# Redesigning a nanobody against a DUF1330 protein

The target was a DUF1330 domain-containing protein from a Flavobacteriales bacterium.

Target sequence: MKAFGIFDVLSIHDEEGMARYREQVVPVVERFGGRYVAVGGPLEPVEGAERPTFPVIIEFPDMDCARAWYGSAEYAELKDLRHRSAHTQAYFLQAII

Starting nanobody, numbered sequentially: QVQLVESGGGLVRTGGSLRLSCAASGSGLEVAQMKWYRQAPGLQREWIATIDVEGRTTYASSVEGRFTGSRENEETVYLYLNNLEPEDTAVYYCEVLVLRSFRGYWGQGTQVTVSS

Computed backbone of the complex, before any changes:
Amino acid sequence: MKAFGIFDVLSIHDEEGMARYREQVVPVVERFGGRYVAVGGPLEPVEGAERPTFPVIIEFPDMDCARAWYGSAEYAELKDLRHRSAHTQAYFLQAII
Amino acid sequence: QVQLVESGGGLVRTGGSLRLSCAASGSGLEVAQMKWYRQAPGLQREWIATIDVEGRTTYASSVEGRFTGSRENEETVYLYLNNLEPEDTAVYYCEVLVLRSFRGYWGQGTQVTVSS
């Protein structure tokens, strides 16, 4: 069953660091079978007081691929770069189909 | 393939103004954000502005109040540079983030030179 990596980039304090992250991360995600399916919007709020700031959704073939990517040596340096450059929230969500 | 062209740079005196433009093109292009950066010789590239898909703008503190970004349409943004100082001399770059891809695309840059 498909899995989704659900990220929200809440703030960026090192924009150049995030630019470097963006230039390098896509091939790493793709190597683990991931593909980006939403990047920042368009976002239309429909209810509630809280809204995502800059949501990013990555689809993986299954949860194992998502976990393998996130814990991989290849992603480790980029994960650190993102953590140093931005405040993000993230979780994995398993699809039912 | 996404391509970006920055334009509008030039030589201007201290206190002057310029309008930079960044035009993105490509088949099936859908733009999520456009960001402006600058790089002076020998210095690291500096982020200066972000224009989101809804046209909302954020700025680096170094340019806030003097520079104004706007989105003219899905594929074109401007950066209005006002009250320019010699320290604003740099090559100005645009990065575009497209929907369906997290990778940023960059132009070749446009030179801004502010003379005393």
């Amino acid at each position: 069953m498909k899995a989704f990596g659900i990220f929200d980039v809440l703030s960026i304090h090192d924009e150049e660091g995030m630019a470097r992250y963006r230039e390098q991360v896509v091939p790493v995600v793709e190597r683990f079978g991931g593909r980006y399916v939403a990047v920042g919007g368009p976002l239309e709020p429909v209810e509630g007081a809280e809204r995502p700031t800059f949501p990013v959704i990555i689809e993986f073939p299954d949860m194992d691929c998502a976990r393998a990517w996130y814990g991989s040596a290849e992603y480790a340096e980029l994960k650190d770069l993102r953590h140093r450059s931005a405040h993000t929230q993230a979780y994995f969500l398993q699809a039912i189909i | 393939q996404v391509q970006l062209v920055e334009s509008g740079g030039g030589l201007v005196r201290t206190g002057g103004s310029l309008r930079l433009s960044c035009a993105a093109s490509g088949s099936g292009l859908e733009v999520a954000q456009m960001k402006w950066y600058r790089q002076a010789p020998g210095l690291q590239r500096e982020w200066i502005a972000t224009i989101d898909v809804e046209g909302r703008t954020t700025y680096a503190s170094s340019v806030e109040g003097r520079f104004t970004g706007s989105r003219e349409n899905e594929e074109t943004v401007y950066l209005y540079l006002n009250n320019l100082e010699p320290e604003d001399t740099a090559v100005y770059y645009c990065e575009v983030l497209v929907l369906r891809s997290f990778r940023g695309y960059w132009g070749q840059g446009t030179q801004v030179t502010v003379s005393s």

Nothing was measured in the lab; every structure and every effect on binding here was a prediction.

1. The first variant combined Ala32→Ile in CDR1 with Glu54→Arg in CDR2, and predicted affinity worsened. Ala32 had only grazed the target's Val39, and Glu54 its Leu43 and Arg51. The variant could not be placed reliably, so crowding at 32 and repulsion from Arg51 remained guesses.

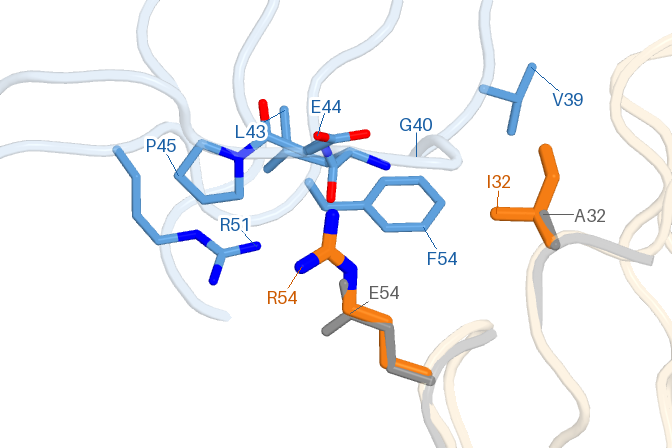
Ala32→Ile and Glu54→Arg overlaid on the parent's pose, with old side chains gray, new ones orange and target residues, including Val39, Leu43 and Arg51, blue. Dashes in these pictures mark polar contacts in a single prediction; the description keeps to bonds found in a majority of the models.

2. Arg103→Phe in CDR3 registered as a predicted loss of affinity. The arginine had brushed the target's Arg22 and Val26. No dependable binding geometry emerged for the variant, and those faint contacts did not explain the loss.

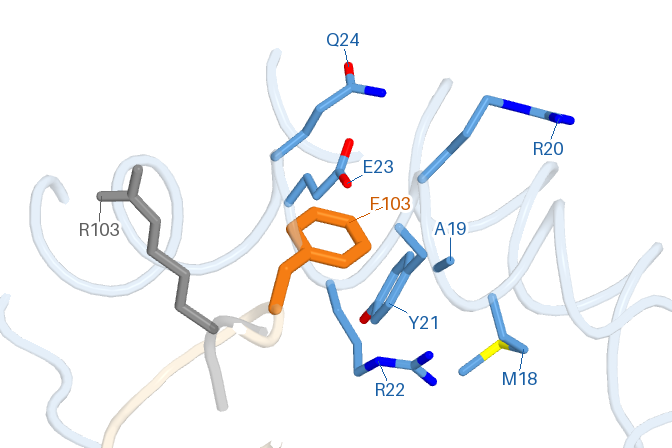
Arg103→Phe overlaid on the parent's pose, near target Tyr21, Arg22 and Glu23.

3. For Ala32→Arg, binding was expected to fall. The alanine had sat at the edge of the target's Val39, where a long, charged side chain may not have fit, though the variant's placement was uncertain.

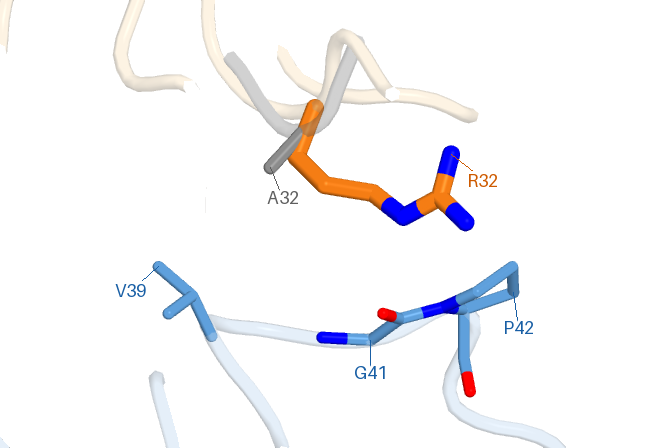
Ala32→Arg overlaid on the parent's pose, with target Val39, Gly41 and Pro42.

4. With Leu99→Arg in CDR3, modelled binding improved greatly. Leucine had hardly reached the target's Val39, Gly41 and Pro42. Arginine lay against the loop at Gly41 and Pro42 and hydrogen-bonded to the Gly41 backbone, so its length and polar tip probably both helped. This variant became the parent.

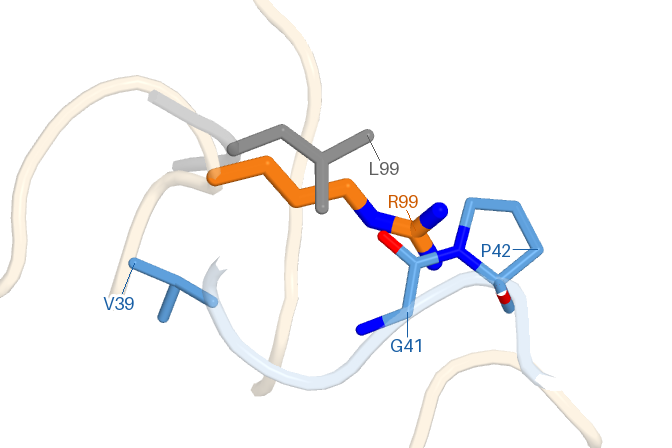
Leu99→Arg with target Val39, Gly41 and Pro42.

5. Predicted affinity for the Lys35→Ile and Arg99→Gly variant went down sharply. In the parent, Lys35 of CDR1 formed a salt bridge with the target's Glu15, while Arg99 held its Gly41 loop. Neither replacement could supply those polar side-chain contacts, but there was no trustworthy structure to show which mattered more.

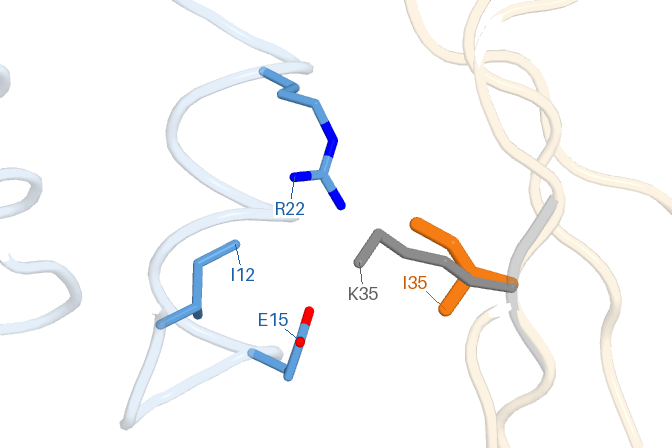
Lys35→Ile overlaid on the parent's pose, with target Ile12, Glu15 and Arg22.

6. For Phe102→Tyr with Arg103→Gly, both in CDR3, the computed verdict was strongly destabilizing for binding. Phe102 had nestled among the target's Met18, Tyr21, Arg22, Tyr36 and Val56, while Arg103 was peripheral. The new complex was too uncertain to interpret; either the added hydroxyl or a floppier loop could have been responsible.

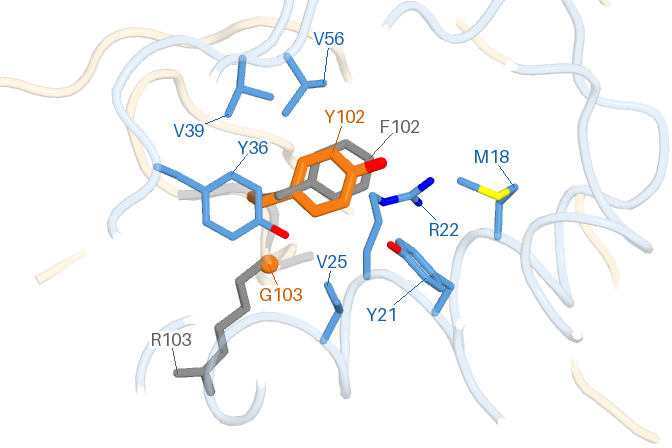
Phe102→Tyr and Arg103→Gly, with target residues including Met18, Arg22 and Tyr36.

7. Next came Arg99→Ala with Phe102→Tyr, and predicted affinity worsened greatly. Alanine let go of the target's Gly41 and Pro42 and only skimmed Val39. Tyr102 traded target Met18 and Tyr21 for Val25, Val26 and Val39, and the binder's Tyr37 lost its hydrogen bond to target Arg22. Both the released loop and the altered ring packing may have contributed.

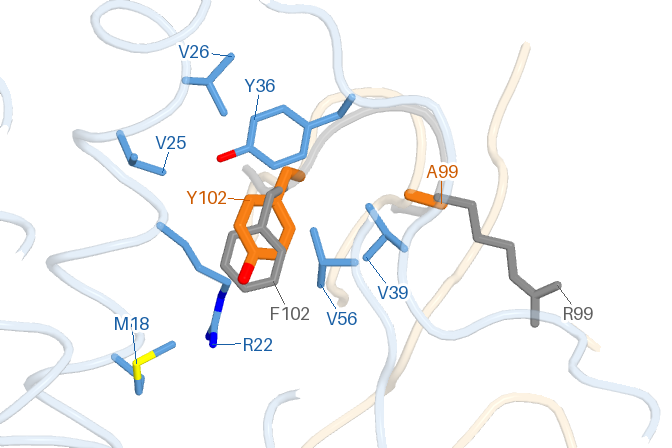
Arg99→Ala and Phe102→Tyr, with target residues including Arg22, Val26 and Val39.

8. Arg99→Leu with Phe102→Tyr came up as a large predicted loss of affinity. Leucine still rested on the target's Gly41 and Pro42 but lacked the hydrogen bond, and Tyr102 exchanged target Met18 for Val25 and Val39. Hydrophobic contact alone may have been insufficient at 99, although the tyrosine clouded that reading.

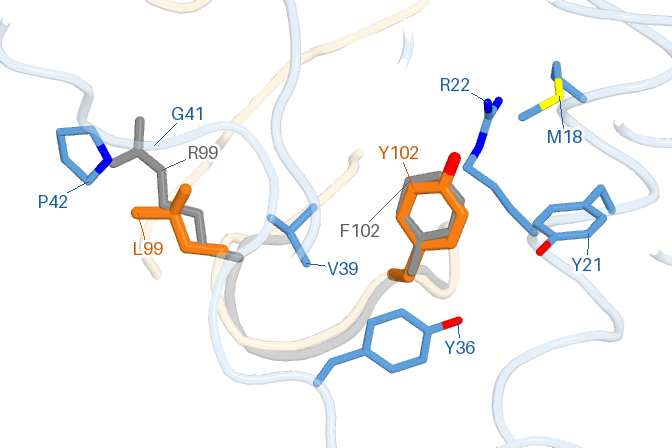
Arg99→Leu and Phe102→Tyr, with target residues including Tyr36, Gly41 and Pro42.

9. For Thr50→Tyr, Phe102→Tyr and Gly104→Ala together, binding was expected to fall steeply. Thr50 in CDR2 had lightly touched the target's Glu15, and Gly104 in CDR3 its Arg22. Each change added bulk, but with no reliable placement, crowding was only a possibility.

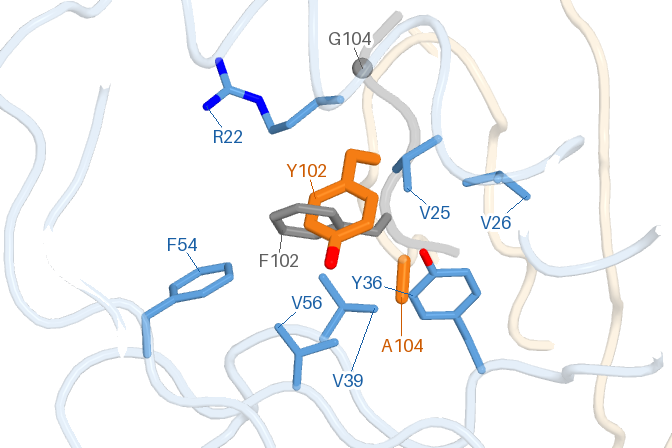
Phe102→Tyr and Gly104→Ala, with target residues including Arg22, Tyr36 and Phe54.

10. With Leu97→Ile, Ser101→Ile and Phe102→Tyr, all in CDR3, modelled binding improved greatly. Ile97 kept leucine's contact with the target's Arg22. Ile101 settled against target Val26 and Tyr36, which serine had scarcely reached, and Tyr102 kept the phenylalanine's partners while adding target Val39 and Phe54. Fuller hydrophobic packing between helix and sheet was a plausible cause, but Tyr102 had also appeared in losing variants and could not be credited alone. All three changes went into the new parent.

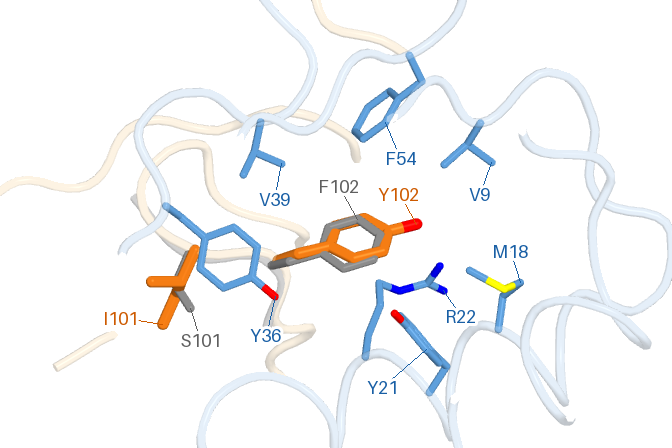
Ser101→Ile and Phe102→Tyr, with target residues including Met18, Tyr36 and Phe54.

11. Predicted affinity for the Val31→Ile variant stayed about the same. Neither side chain at this CDR1 position made lasting contact with the target, so the extra carbon presumably had little to act on. The parent kept its valine.

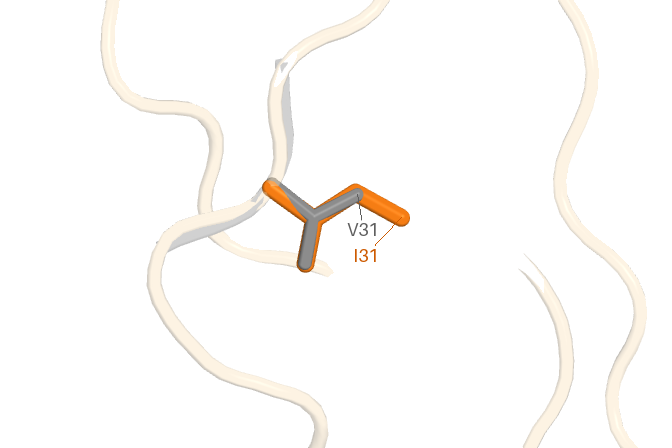
Val31→Ile, with no target residue near enough to draw.

12. For Arg99→Leu with Ile101→Thr, the computed verdict was strongly destabilizing for binding. In this parent, Arg99 leaned on the target's Pro42 and shared a backbone-to-backbone hydrogen bond with its Val39; leucine merely packed against Val39. The smaller, more polar threonine nearly lost target Val26 and Tyr36. The disturbance seemed to spread, as the binder's Ala32 and Tyr102 came off target Phe54, and Tyr102 also left Met18.

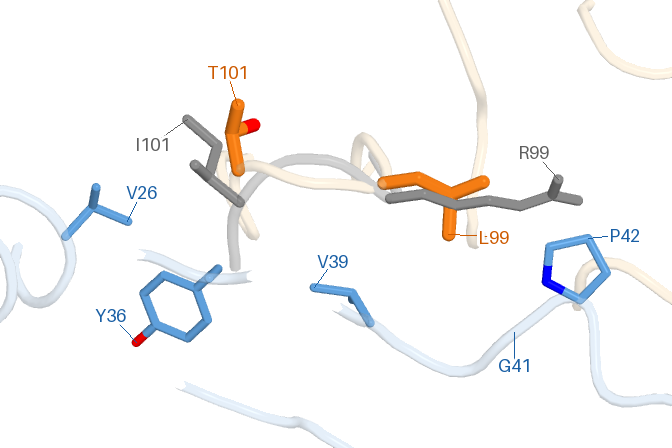
Arg99→Leu and Ile101→Thr, with target residues including Val26, Tyr36 and Pro42.

13. Lys35→Gln was paired with Glu95→Phe, and predicted affinity worsened greatly. Lys35 had formed a salt bridge with the target's Glu15, and Glu95 in CDR3 with its Arg22. The variant's binding geometry was unresolved, but removing those complementary charges was a likely cause.

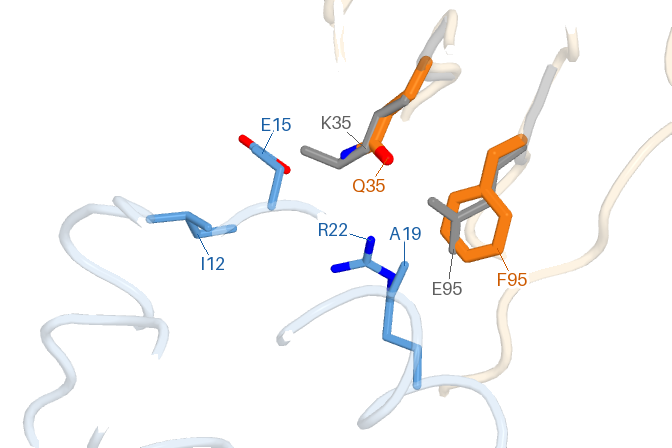
Lys35→Gln and Glu95→Phe overlaid on the parent's pose, near target Glu15 and Arg22.

14. Tyr102→Pro registered as a large predicted loss of affinity. Proline touched the target's Val26, Tyr36 and Val39 but gave up Met18, Tyr21, Arg22, Phe54 and Val56, and the binder's Trp106 slipped off target Ala19. Proline was probably too small for the aromatic ring's pocket, and it may also have bent CDR3.

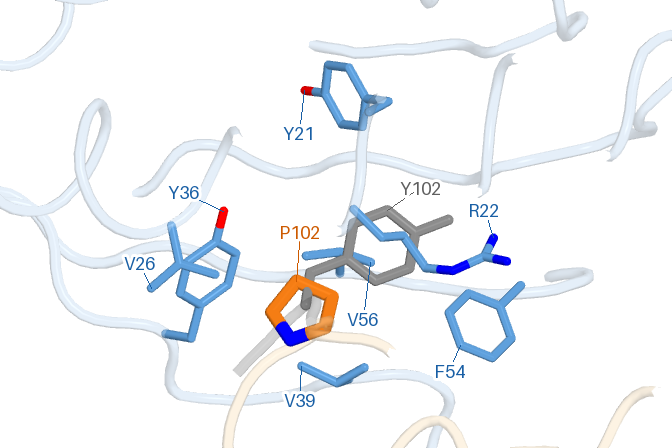
Tyr102→Pro, with target residues including Tyr21, Tyr36 and Phe54.

15. For Ala32→Met, binding was expected to fall sharply. Alanine had fitted against the target's Phe54, whereas methionine reached to its Gly40 and Gly41. Meanwhile the binder's Ile101 lost target Tyr36, and Tyr102 lost target Met18 and Phe54. Together with the earlier isoleucine and arginine variants, this suggested that position 32 needed to stay small.

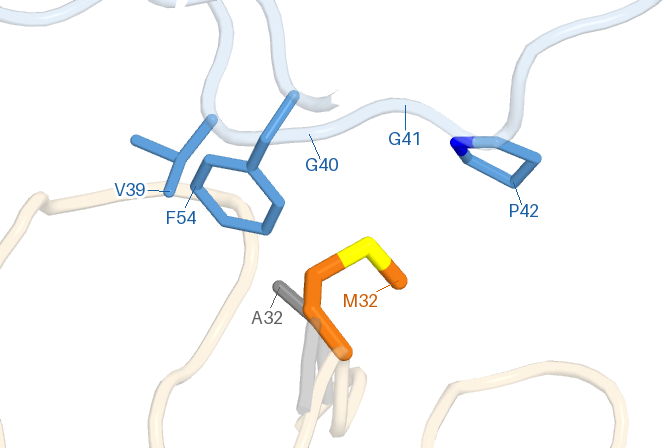
Ala32→Met, with target residues including Gly40, Gly41 and Phe54.

16. With Gln33→Leu, Ile101→Tyr and Arg103→Ser, modelled binding worsened greatly. Leu33 in CDR1 preserved the contact with the target's Phe54. However, Tyr101 only grazed target Val26 and Tyr36, and Ser103 gave up arginine's packing against Val26. The binder's Tyr102 also left target Met18 and Phe54 for Val25. Poorer CDR3 seating seemed likely, though no single change could be blamed.

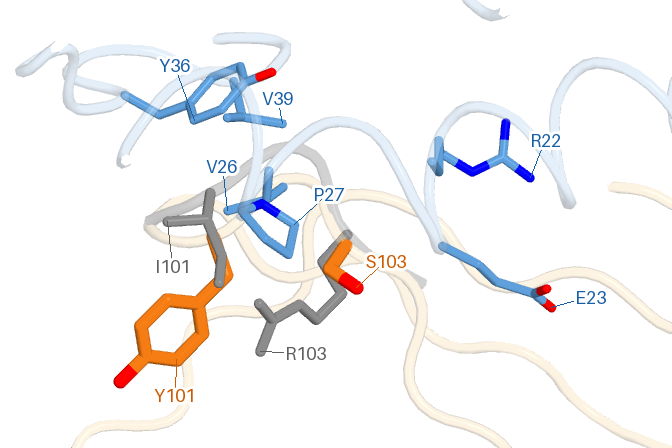
Ile101→Tyr and Arg103→Ser, with target residues including Arg22, Val26 and Tyr36.

17. Predicted affinity for the Lys35→Asn variant went down steeply. The short, neutral asparagine lost the salt bridge to the target's Glu15 and hardly met its Arg22. A new hydrogen bond from the binder's Tyr37 to the Glu15 backbone did not compensate. Lysine's salt bridge apparently outweighed any repulsion from nearby Arg22.

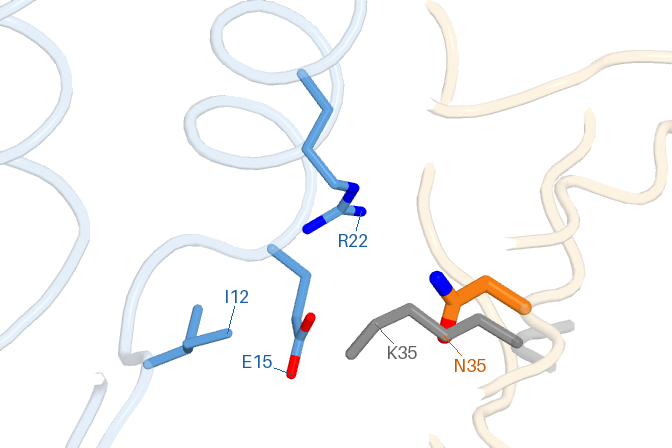
Lys35→Asn with target Ile12, Glu15 and Arg22.

18. For Arg56→Thr in CDR2 with Val98→Leu in CDR3, the computed verdict was stabilizing for binding. Position 56 had no persistent target contact before or after, and both residues at 98 only brushed the target's Val39, so the contacts did not explain the gain. Both changes were carried forward.

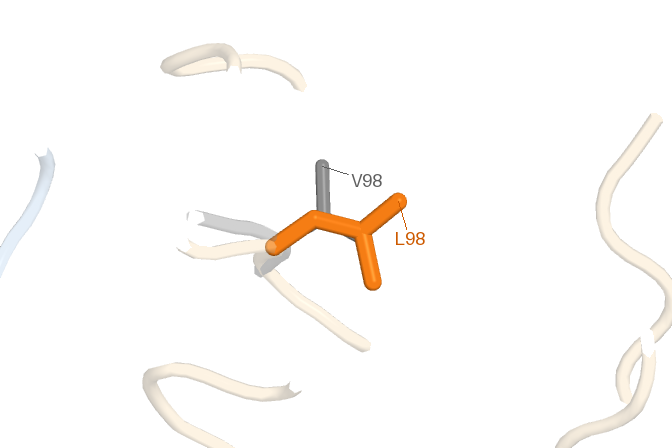
Val98→Leu, with no target residue near enough to draw.

19. Arg103→Lys was tried, and predicted affinity was roughly maintained. Lysine kept the positive charge but loosened the contact with the target's Val26, and the binder's Trp106 lost its hydrogen bond to target Glu23. Neither contact seemed decisive, and the parent kept its arginine.

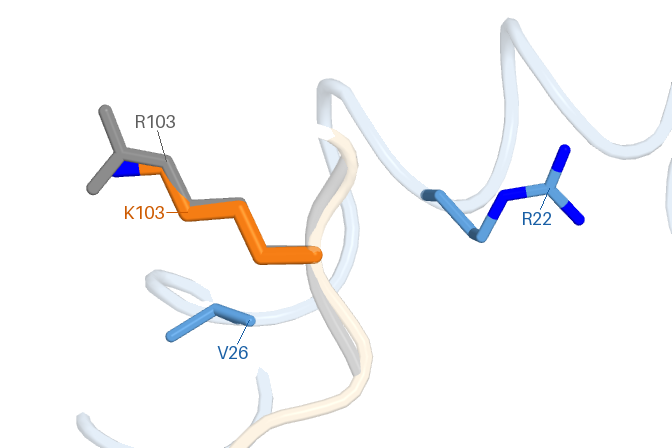
Arg103→Lys with target Arg22 and Val26.

The best design was variant 18, which was predicted to bind far better than the starting nanobody. It carried Arg56→Thr, Leu97→Ile, Val98→Leu, Leu99→Arg, Ser101→Ile and Phe102→Tyr.

Final sequence: QVQLVESGGGLVRTGGSLRLSCAASGSGLEVAQMKWYRQAPGLQREWIATIDVEGTTTYASSVEGRFTGSRENEETVYLYLNNLEPEDTAVYYCEVILRRIYRGYWGQGTQVTVSS

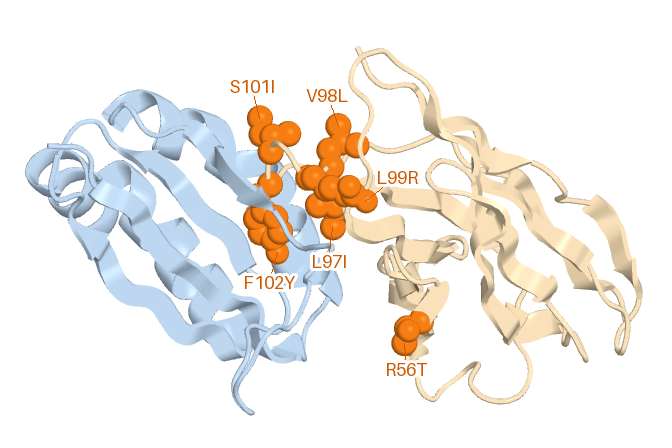
The final complex, with the target pale blue, the binder pale orange and the side chains changed from the start as orange spheres.

Against this target, the predictions favored a CDR3 fitted closely between helix and sheet. That meant an aromatic ring at binder position 102, reaching the target's Met18, Tyr21, Tyr36 and Phe54, and a branched hydrophobic residue at 101 against its Val26 and Tyr36. They also favored arginine at 99 beside the target's Pro42 loop, the only gain traced to a single change.

Around that core, the favored designs matched the target's charges: binder Lys35 with Glu15, binder Glu95 with Arg22, and framework Arg45 with Glu16 and Glu23. The binder's Tyr37, Trp47 and Trp106 added aromatic contacts along the same helix, although, like Arg45, they were never varied.

The predictions argued against enlarging Ala32, neutralizing Lys35 or putting proline at 102. Variants that replaced Glu95, Arg99 or Ile101 also fared badly, though always alongside other changes. At 103, lysine was tolerated while every variant with an uncharged residue lost ground, so a positive side chain looked the safer choice.